# Minibinder designs against a Cu(I)-responsive transcriptional regulator

The target is a Cu(I)-responsive transcriptional regulator from Acetobacteraceae.

Target sequence: MNIGEAARRSGLSAKMIRHYEAEGLLAPQRLSNGYRDYAEADLAVLRFIRHARALAFPLEDVRRLLALWRDRHRASADVRRIALDHVAALEAKAEAMQAMARSLRHLAAHCHGDGRPDCPILDELEKLP

Starting binder: MSKREVFRELIRTLMNFIRAARRWRRKVREGADPAEVAEAQFAANDALTVNFKYYVMNKAANQ

The two are predicted to dock like this:
Amino acid sequence: MNIGEAARRSGLSAKMIRHYEAEGLLAPQRLSNGYRDYAEADLAVLRFIRHARALAFPLEDVRRLLALWRDRHRASADVRRIALDHVAALEAKAEAMQAMARSLRHLAAHCHGDGRPDCPILDELEKLP
Amino acid sequence: MSKREVFRELIRTLMNFIRAARRWRRKVREGADPAEVAEAQFAANDALTVNFKYYVMNKAANQ
């Protein structure tokens, strides 16, 4: 199939598909005219990438998961470790967001919230380390 | 990087993430094409990762 059909069937844009090829995650065959020819196996890889990226895995982890998916001798412990490390990373990011939200909420509680130009939110953001 | 530069990057990358997350939410609400929703989602996820890098650097710089 051509890149347009691969995009439709994977739910990825042609730009994203080219990016993943450039990152070495798939290597479609080339026709004699130089155009890419995507097989059903390439579509399966694209769908795997889409699902992993939707879970917010960084591309480096997607690469590792793909390698394990293809490895018939993989240890399930390696996949589990990648998944649990990712859960910890997501939880750390959530905590960071909550901490920044608490700081901003505190500053907002000390702001006039009207047309006056003085604003402790802006002053404190400039002064925070 | 200086302490001040790390802080400015933290704020800049936080604002980038907020914009990307709002764009993603808007694409979902509009019922945009699946590939457009995926692109917006992945951009927001990547922006969060970059912001988190500077959050960690800033926290370490203030210990």

All structures and changes in binding described here were computed, not measured.

## The target's C-terminal end and the Arg53 patch

With tyrosine in place of Phe7 and glycine in place of Asp46, the binder ranked far lower than the starting design. It could not be placed reliably on the target. Phe7, in the binder's first helix, had packed against target Leu125 and Leu128, while Asp46, in the second, had formed a salt bridge with target Arg53. Glycine cannot make that bridge and tends to destabilize helices, though the added hydroxyl could also have mattered.

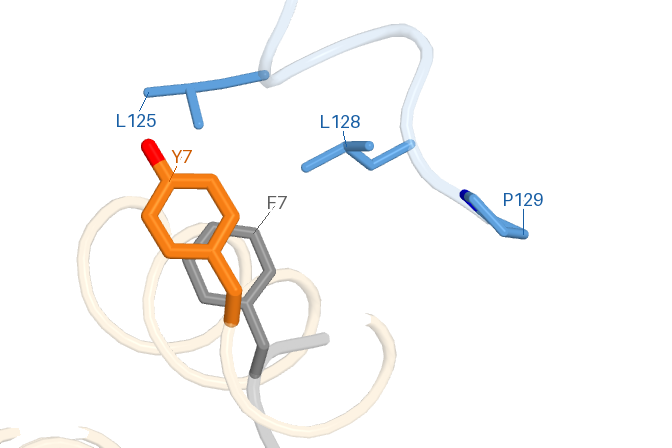
Tyrosine in place of Phe7 near target Leu125, Leu128 and Pro129, with the old side chain gray, the new one orange and target residues blue. Here and below, any dashes link polar atoms that lie close in one sampled model; the text goes by what most predictions agree on, which may be fewer bonds.

Tryptophan in place of Phe42 and serine in place of Asn45 also came out far behind in the prediction, with no dependable binding mode. Phe42, in the second helix, had nestled among target Leu12, Met16, Arg50, Arg53 and Ala54, where a larger ring may not fit. Asn45 had hydrogen-bonded to the backbone of target Arg53, perhaps beyond serine's reach.

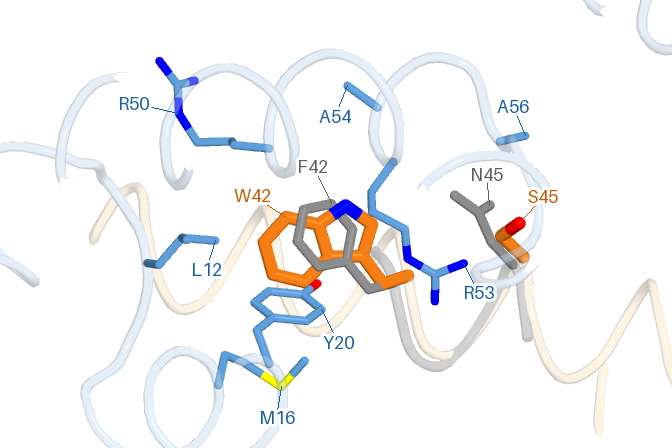
Tryptophan in place of Phe42 and serine in place of Asn45, with target Met16, Arg53, Ala54 and Ala56.

## Lys93 and the flanking hydrophobic contacts

A design with lysine in place of Glu9 and aspartate in place of Thr49 was predicted to bind more tightly. Binder position 9 made no lasting target contact in either form. At position 49, in the second helix, a hydrogen bond to target Lys93 became a salt bridge. That charge pairing was the likelier source of the gain, although it was not tested alone. Both substitutions were carried forward in what became the current lead.

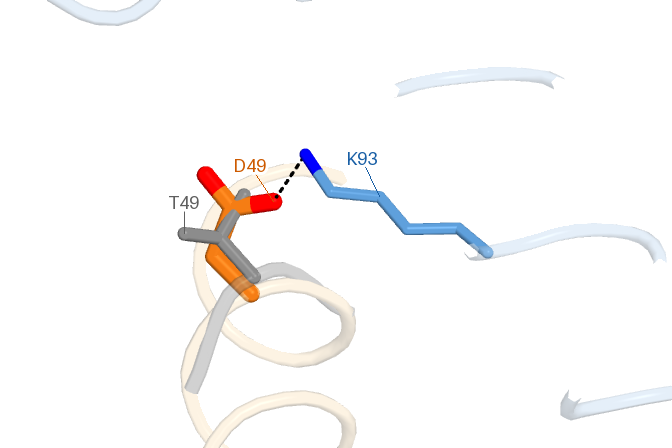
Aspartate in place of Thr49 beside target Lys93.

Histidine in place of Phe7, with leucine in place of Tyr55, was expected to give a much weaker binder than the current lead. Position 7 traded its contact with target Leu128 for Pro129. Tyr55, late in the second helix, had covered target Ala96 and Met100, whereas leucine only grazed Ala96. Binder Arg4 also lost its packing on Pro129, and Phe52 on Ala96, suggesting a loosening of this end of the interface.

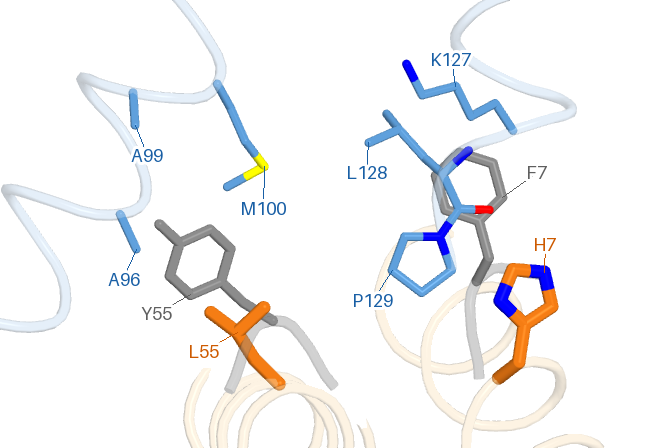
Leucine in place of Tyr55 and histidine in place of Phe7, with target Ala96, Met100, Leu128 and Pro129.

The design carrying tyrosine in place of Phe42 and tryptophan in place of Asp49 ranked far lower. Its position on the target was uncertain. Tryptophan removed the charge paired with target Lys93, and tyrosine may have pushed a hydroxyl into the largely nonpolar surroundings of Phe42.

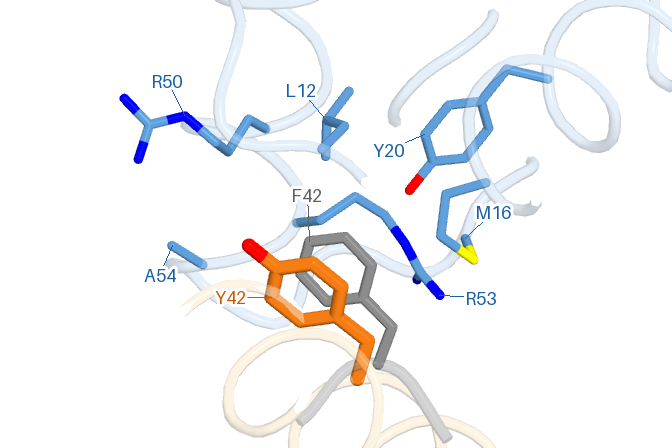
Tyrosine in place of Phe42 among target Leu12, Met16, Arg50, Arg53 and Ala54.

Aspartate in place of Arg4 and valine in place of Tyr55 left the binder far behind in the prediction. No convincing complex emerged. Arg4, early in the first helix, had hydrogen-bonded to the backbone of target Pro129, an interaction that an acid is poorly suited to keep. Valine was probably too short to cover target Ala96 and Met100.

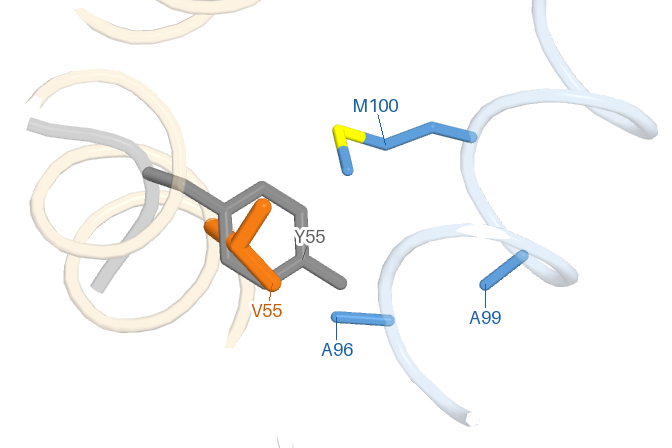
Valine in place of Tyr55 opposite target Ala96, Ala99 and Met100.

## Along the binder's second helix

With arginine in place of Ala35 and alanine in place of Phe42, the design was predicted to bind much more weakly. Its placement was unresolved. Ala35 had lain against the target loop at Leu12 and Ser13, possibly leaving little room for arginine, while alanine at 42 removed the ring that made the binder's broadest contact.

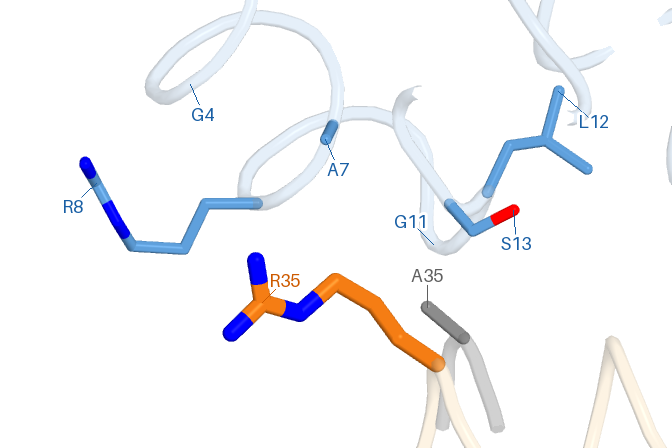
Arginine in place of Ala35 near target Gly11, Leu12 and Ser13.

Methionine in place of Leu48 and aspartate in place of Asn51 ranked far below the current lead, again without a trustworthy complex. Leu48 had packed on target Lys93 and Met97, and Asn51 had just brushed Met97 and Met100. A charge beside those methionines may have been costly, as may methionine's greater flexibility at 48.

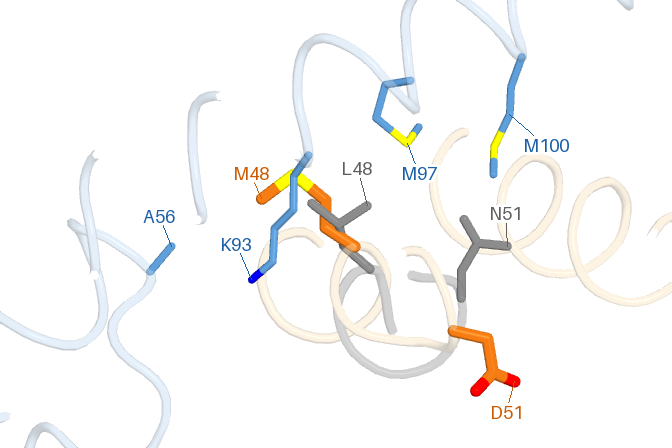
Methionine in place of Leu48 and aspartate in place of Asn51, with target Lys93, Met97 and Met100.

Leucine in place of Glu39 and methionine in place of Asp49 were expected to make a far weaker binder. The model found no clear way to dock it. Glu39 had rested on target Met16, a seemingly reasonable partner for leucine, but methionine at 49 could form neither a salt bridge nor a comparable hydrogen bond with target Lys93.

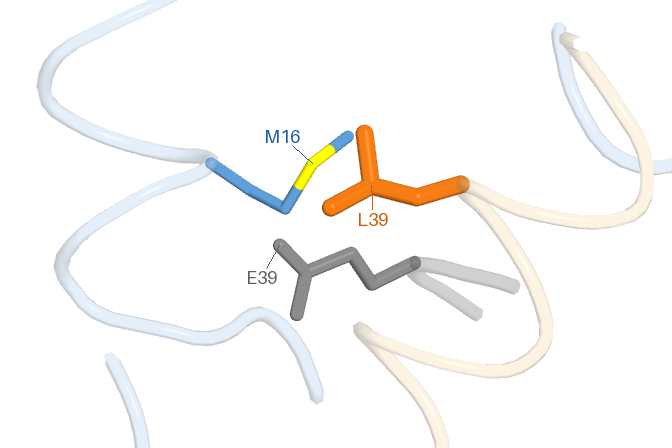
Leucine in place of Glu39 beside target Met16.

## Pro129, Lys93 and the surface at Ala54 and Ala56

The design with lysine in place of Arg4 and glutamine in place of Asp49 came out behind in the prediction. Lysine still packed on target Pro129 but lost the backbone hydrogen bond, and glutamine reduced the salt bridge with target Lys93 to a hydrogen bond. Keeping a polar link there might explain why the drop was smaller than in the designs with tryptophan or methionine at 49.

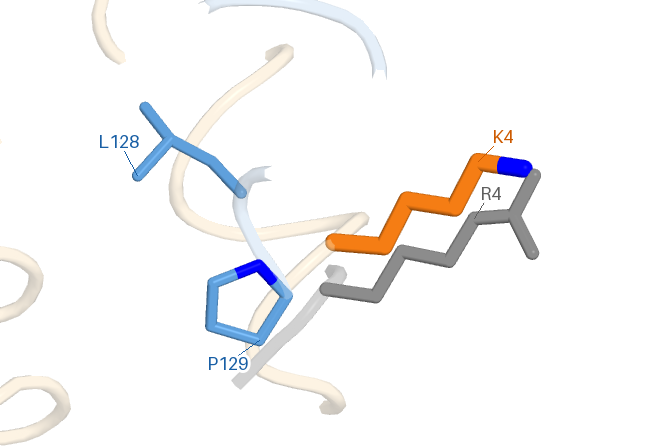
Lysine in place of Arg4 near target Leu128 and Pro129.

Threonine in place of Ile18 and phenylalanine in place of Asn45 ranked higher. Binder position 18, in the first helix, had no stable target contact before or after. Asn45 had touched target Ala56 and hydrogen-bonded to the Arg53 backbone; phenylalanine gave up that bond and lay across both Ala54 and Ala56. Binder Arg4 lost its packing on target Pro129, and Gln41 its hydrogen bond to the Ala54 backbone. Covering the alanines' small nonpolar side chains with a ring plausibly outweighed those losses, though threonine's share was unknown. This design became the current lead, retaining Lys9 and Asp49.

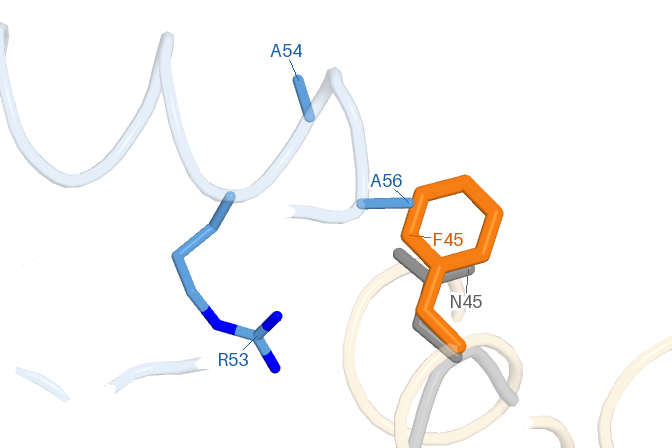
Phenylalanine in place of Asn45 with target Arg53, Ala54 and Ala56.

With leucine in place of Phe45 and asparagine in place of Asp46, the binder was predicted to bind far more weakly than the current lead. Leucine still reached both target alanines, and binder Arg4 regained Pro129, but asparagine scarcely met target Arg53. The missing salt bridge was the clearest difference, although leucine also offered less surface than the ring.

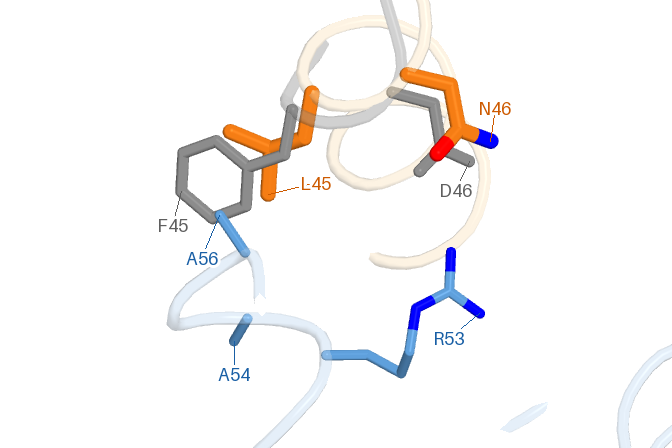
Leucine in place of Phe45 and asparagine in place of Asp46, with target Arg53, Ala54 and Ala56.

## Aromatic positions on both helices

Arginine in place of Phe7 and leucine in place of Phe17 ranked much lower. Arginine exchanged packing on target Leu125 for a salt bridge with Glu124, while leucine, also in the first helix, kept the contact with target Met97. Farther away, binder Gln41 lost target Ala54, and Phe42 lost Leu12 and Ala54. The new salt bridge apparently could not offset the poorer packing.

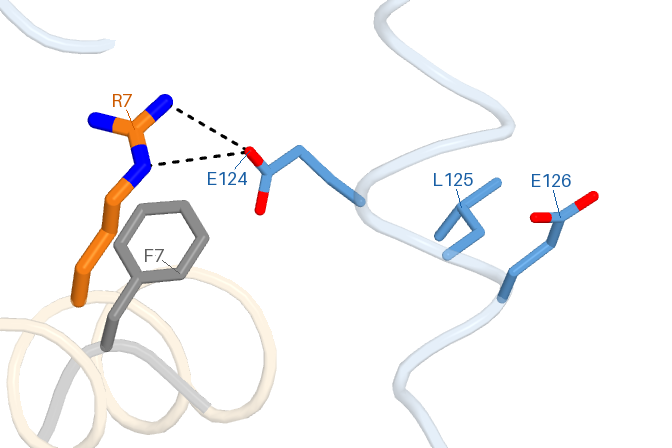
Arginine in place of Phe7 with target Glu124, Leu125 and Glu126.

Arginine in place of Phe45 and aspartate in place of Asn51 came out far behind in the prediction, with no settled orientation. Both put charges near nonpolar target surfaces, Ala54 and Ala56 for the former and Met97 and Met100 for the latter. Nearby target Arg53 may also have repelled the arginine.

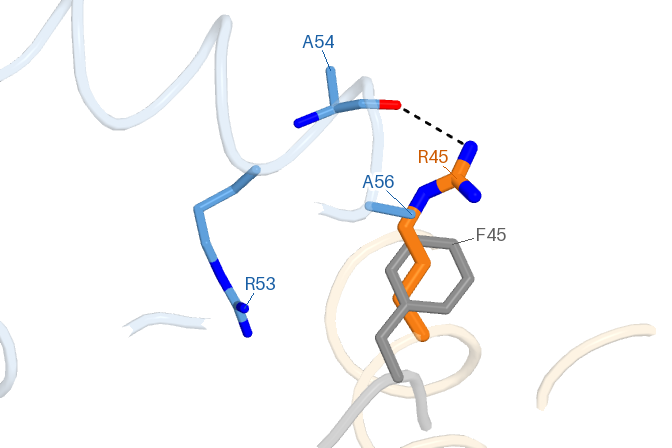
Arginine in place of Phe45 near target Arg53, Ala54 and Ala56.

A design with leucine in place of Lys3 and tryptophan in place of Phe42 was expected to be a much weaker binder. It yielded no reliable complex. Lys3, at the start of the first helix, had made no persistent target contact, so crowding at 42 seemed the likelier cause, consistent with the earlier tryptophan design.

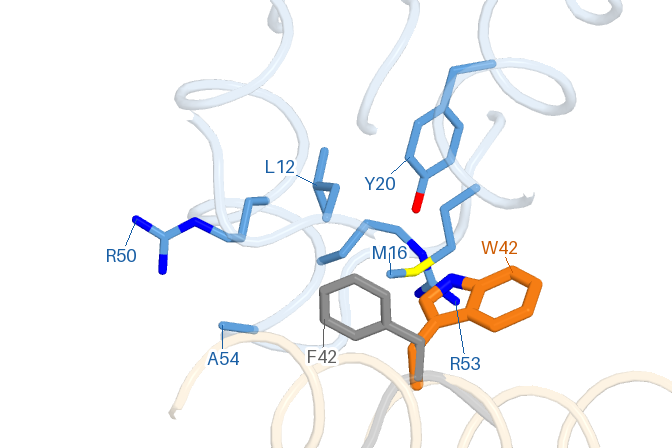
Tryptophan in place of Phe42, laid onto the earlier design's pose, with target Leu12, Met16, Arg50, Arg53 and Ala54.

Isoleucine in place of Lys3 and phenylalanine in place of Tyr55 ranked far lower and could not be positioned with confidence. The earlier contacts did not explain this, since phenylalanine kept the ring that had covered target Ala96 and Met100. Either tyrosine's hydroxyl or the polar residue at 3 may have mattered indirectly.

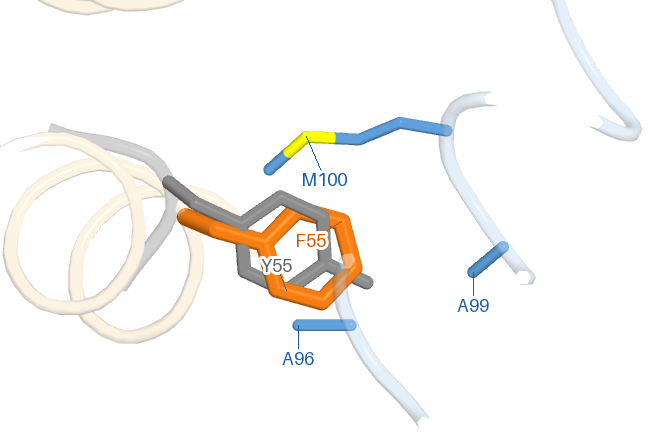
Phenylalanine in place of Tyr55 opposite target Ala96, Ala99 and Met100.

With phenylalanine in place of Leu14 and leucine in place of Phe52, predicted binding was much weaker. Position 14, in the first helix, lost its packing on target Met97 and Met100 despite growing larger. Phe52, in the second, had spanned target Ala92, Lys93 and Ala96, but leucine reached only Lys93. Binder Gln41, Phe42 and Leu48 also lost contacts, suggesting a poorer overall fit.

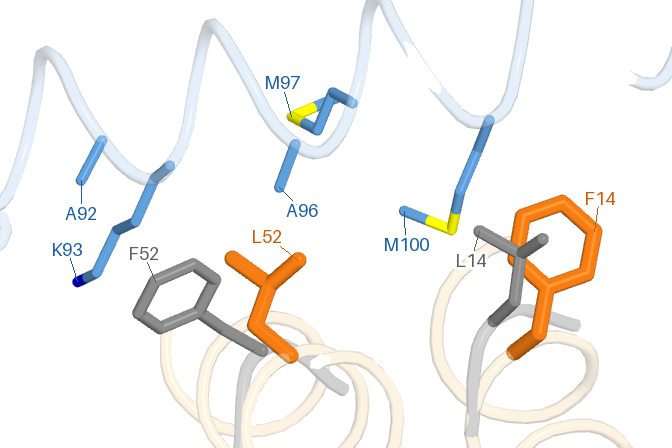
Leucine in place of Phe52 and phenylalanine in place of Leu14, with target Ala92, Lys93, Ala96, Met97 and Met100.

Lysine in place of Phe7 and histidine in place of Phe52 fell far behind in the prediction, with no credible bound arrangement. Both put polar groups where phenylalanine had packed, against target Leu125 and the helical surface around Ala92 and Ala96, respectively.

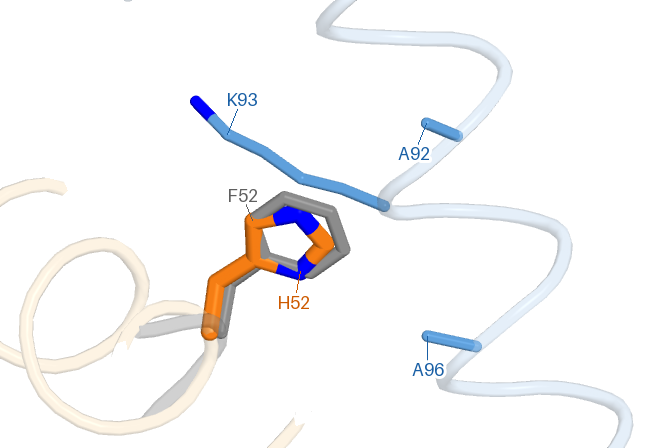
Histidine in place of Phe52, laid onto the earlier design's pose, with target Ala92, Lys93 and Ala96.

## What the target wants from a binder

The best design carried lysine in place of Glu9, threonine in place of Ile18, phenylalanine in place of Asn45 and aspartate in place of Thr49. It was predicted to bind far more tightly than the starting design, with a confidently modelled interface.

Final binder: MSKREVFRKLIRTLMNFTRAARRWRRKVREGADPAEVAEAQFAAFDALDVNFKYYVMNKAANQ

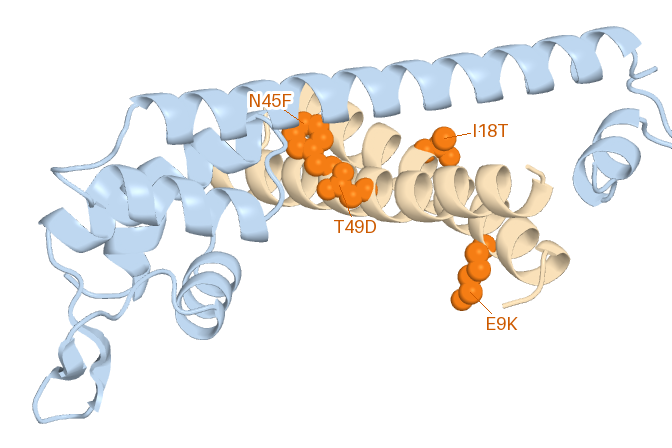
The whole final complex, with the target pale blue, the binder pale orange and side chains that differ from the start as orange spheres.

Because substitutions came in pairs, each position's preference remains an inference. The predictions favored a second helix with phenylalanine at 42 among target Leu12, Met16, Arg50, Arg53 and Ala54, at 45 over Ala54 and Ala56, and at 52 over Ala92, Lys93 and Ala96. Between these rings, they favored aspartates at 46 and 49 to pair with target Arg53 and Lys93. They also favored keeping binder Leu14, Phe17, Leu48 and Tyr55 against the target helix bearing Met97 and Met100, Phe7 against target Leu125, and a small residue at 35.

The predictions argued against neutralizing either aspartate, resizing the ring at 42, dropping the rings at 52 or 55, and placing charged or polar groups at 7, 45 or 52 or an acid at 51.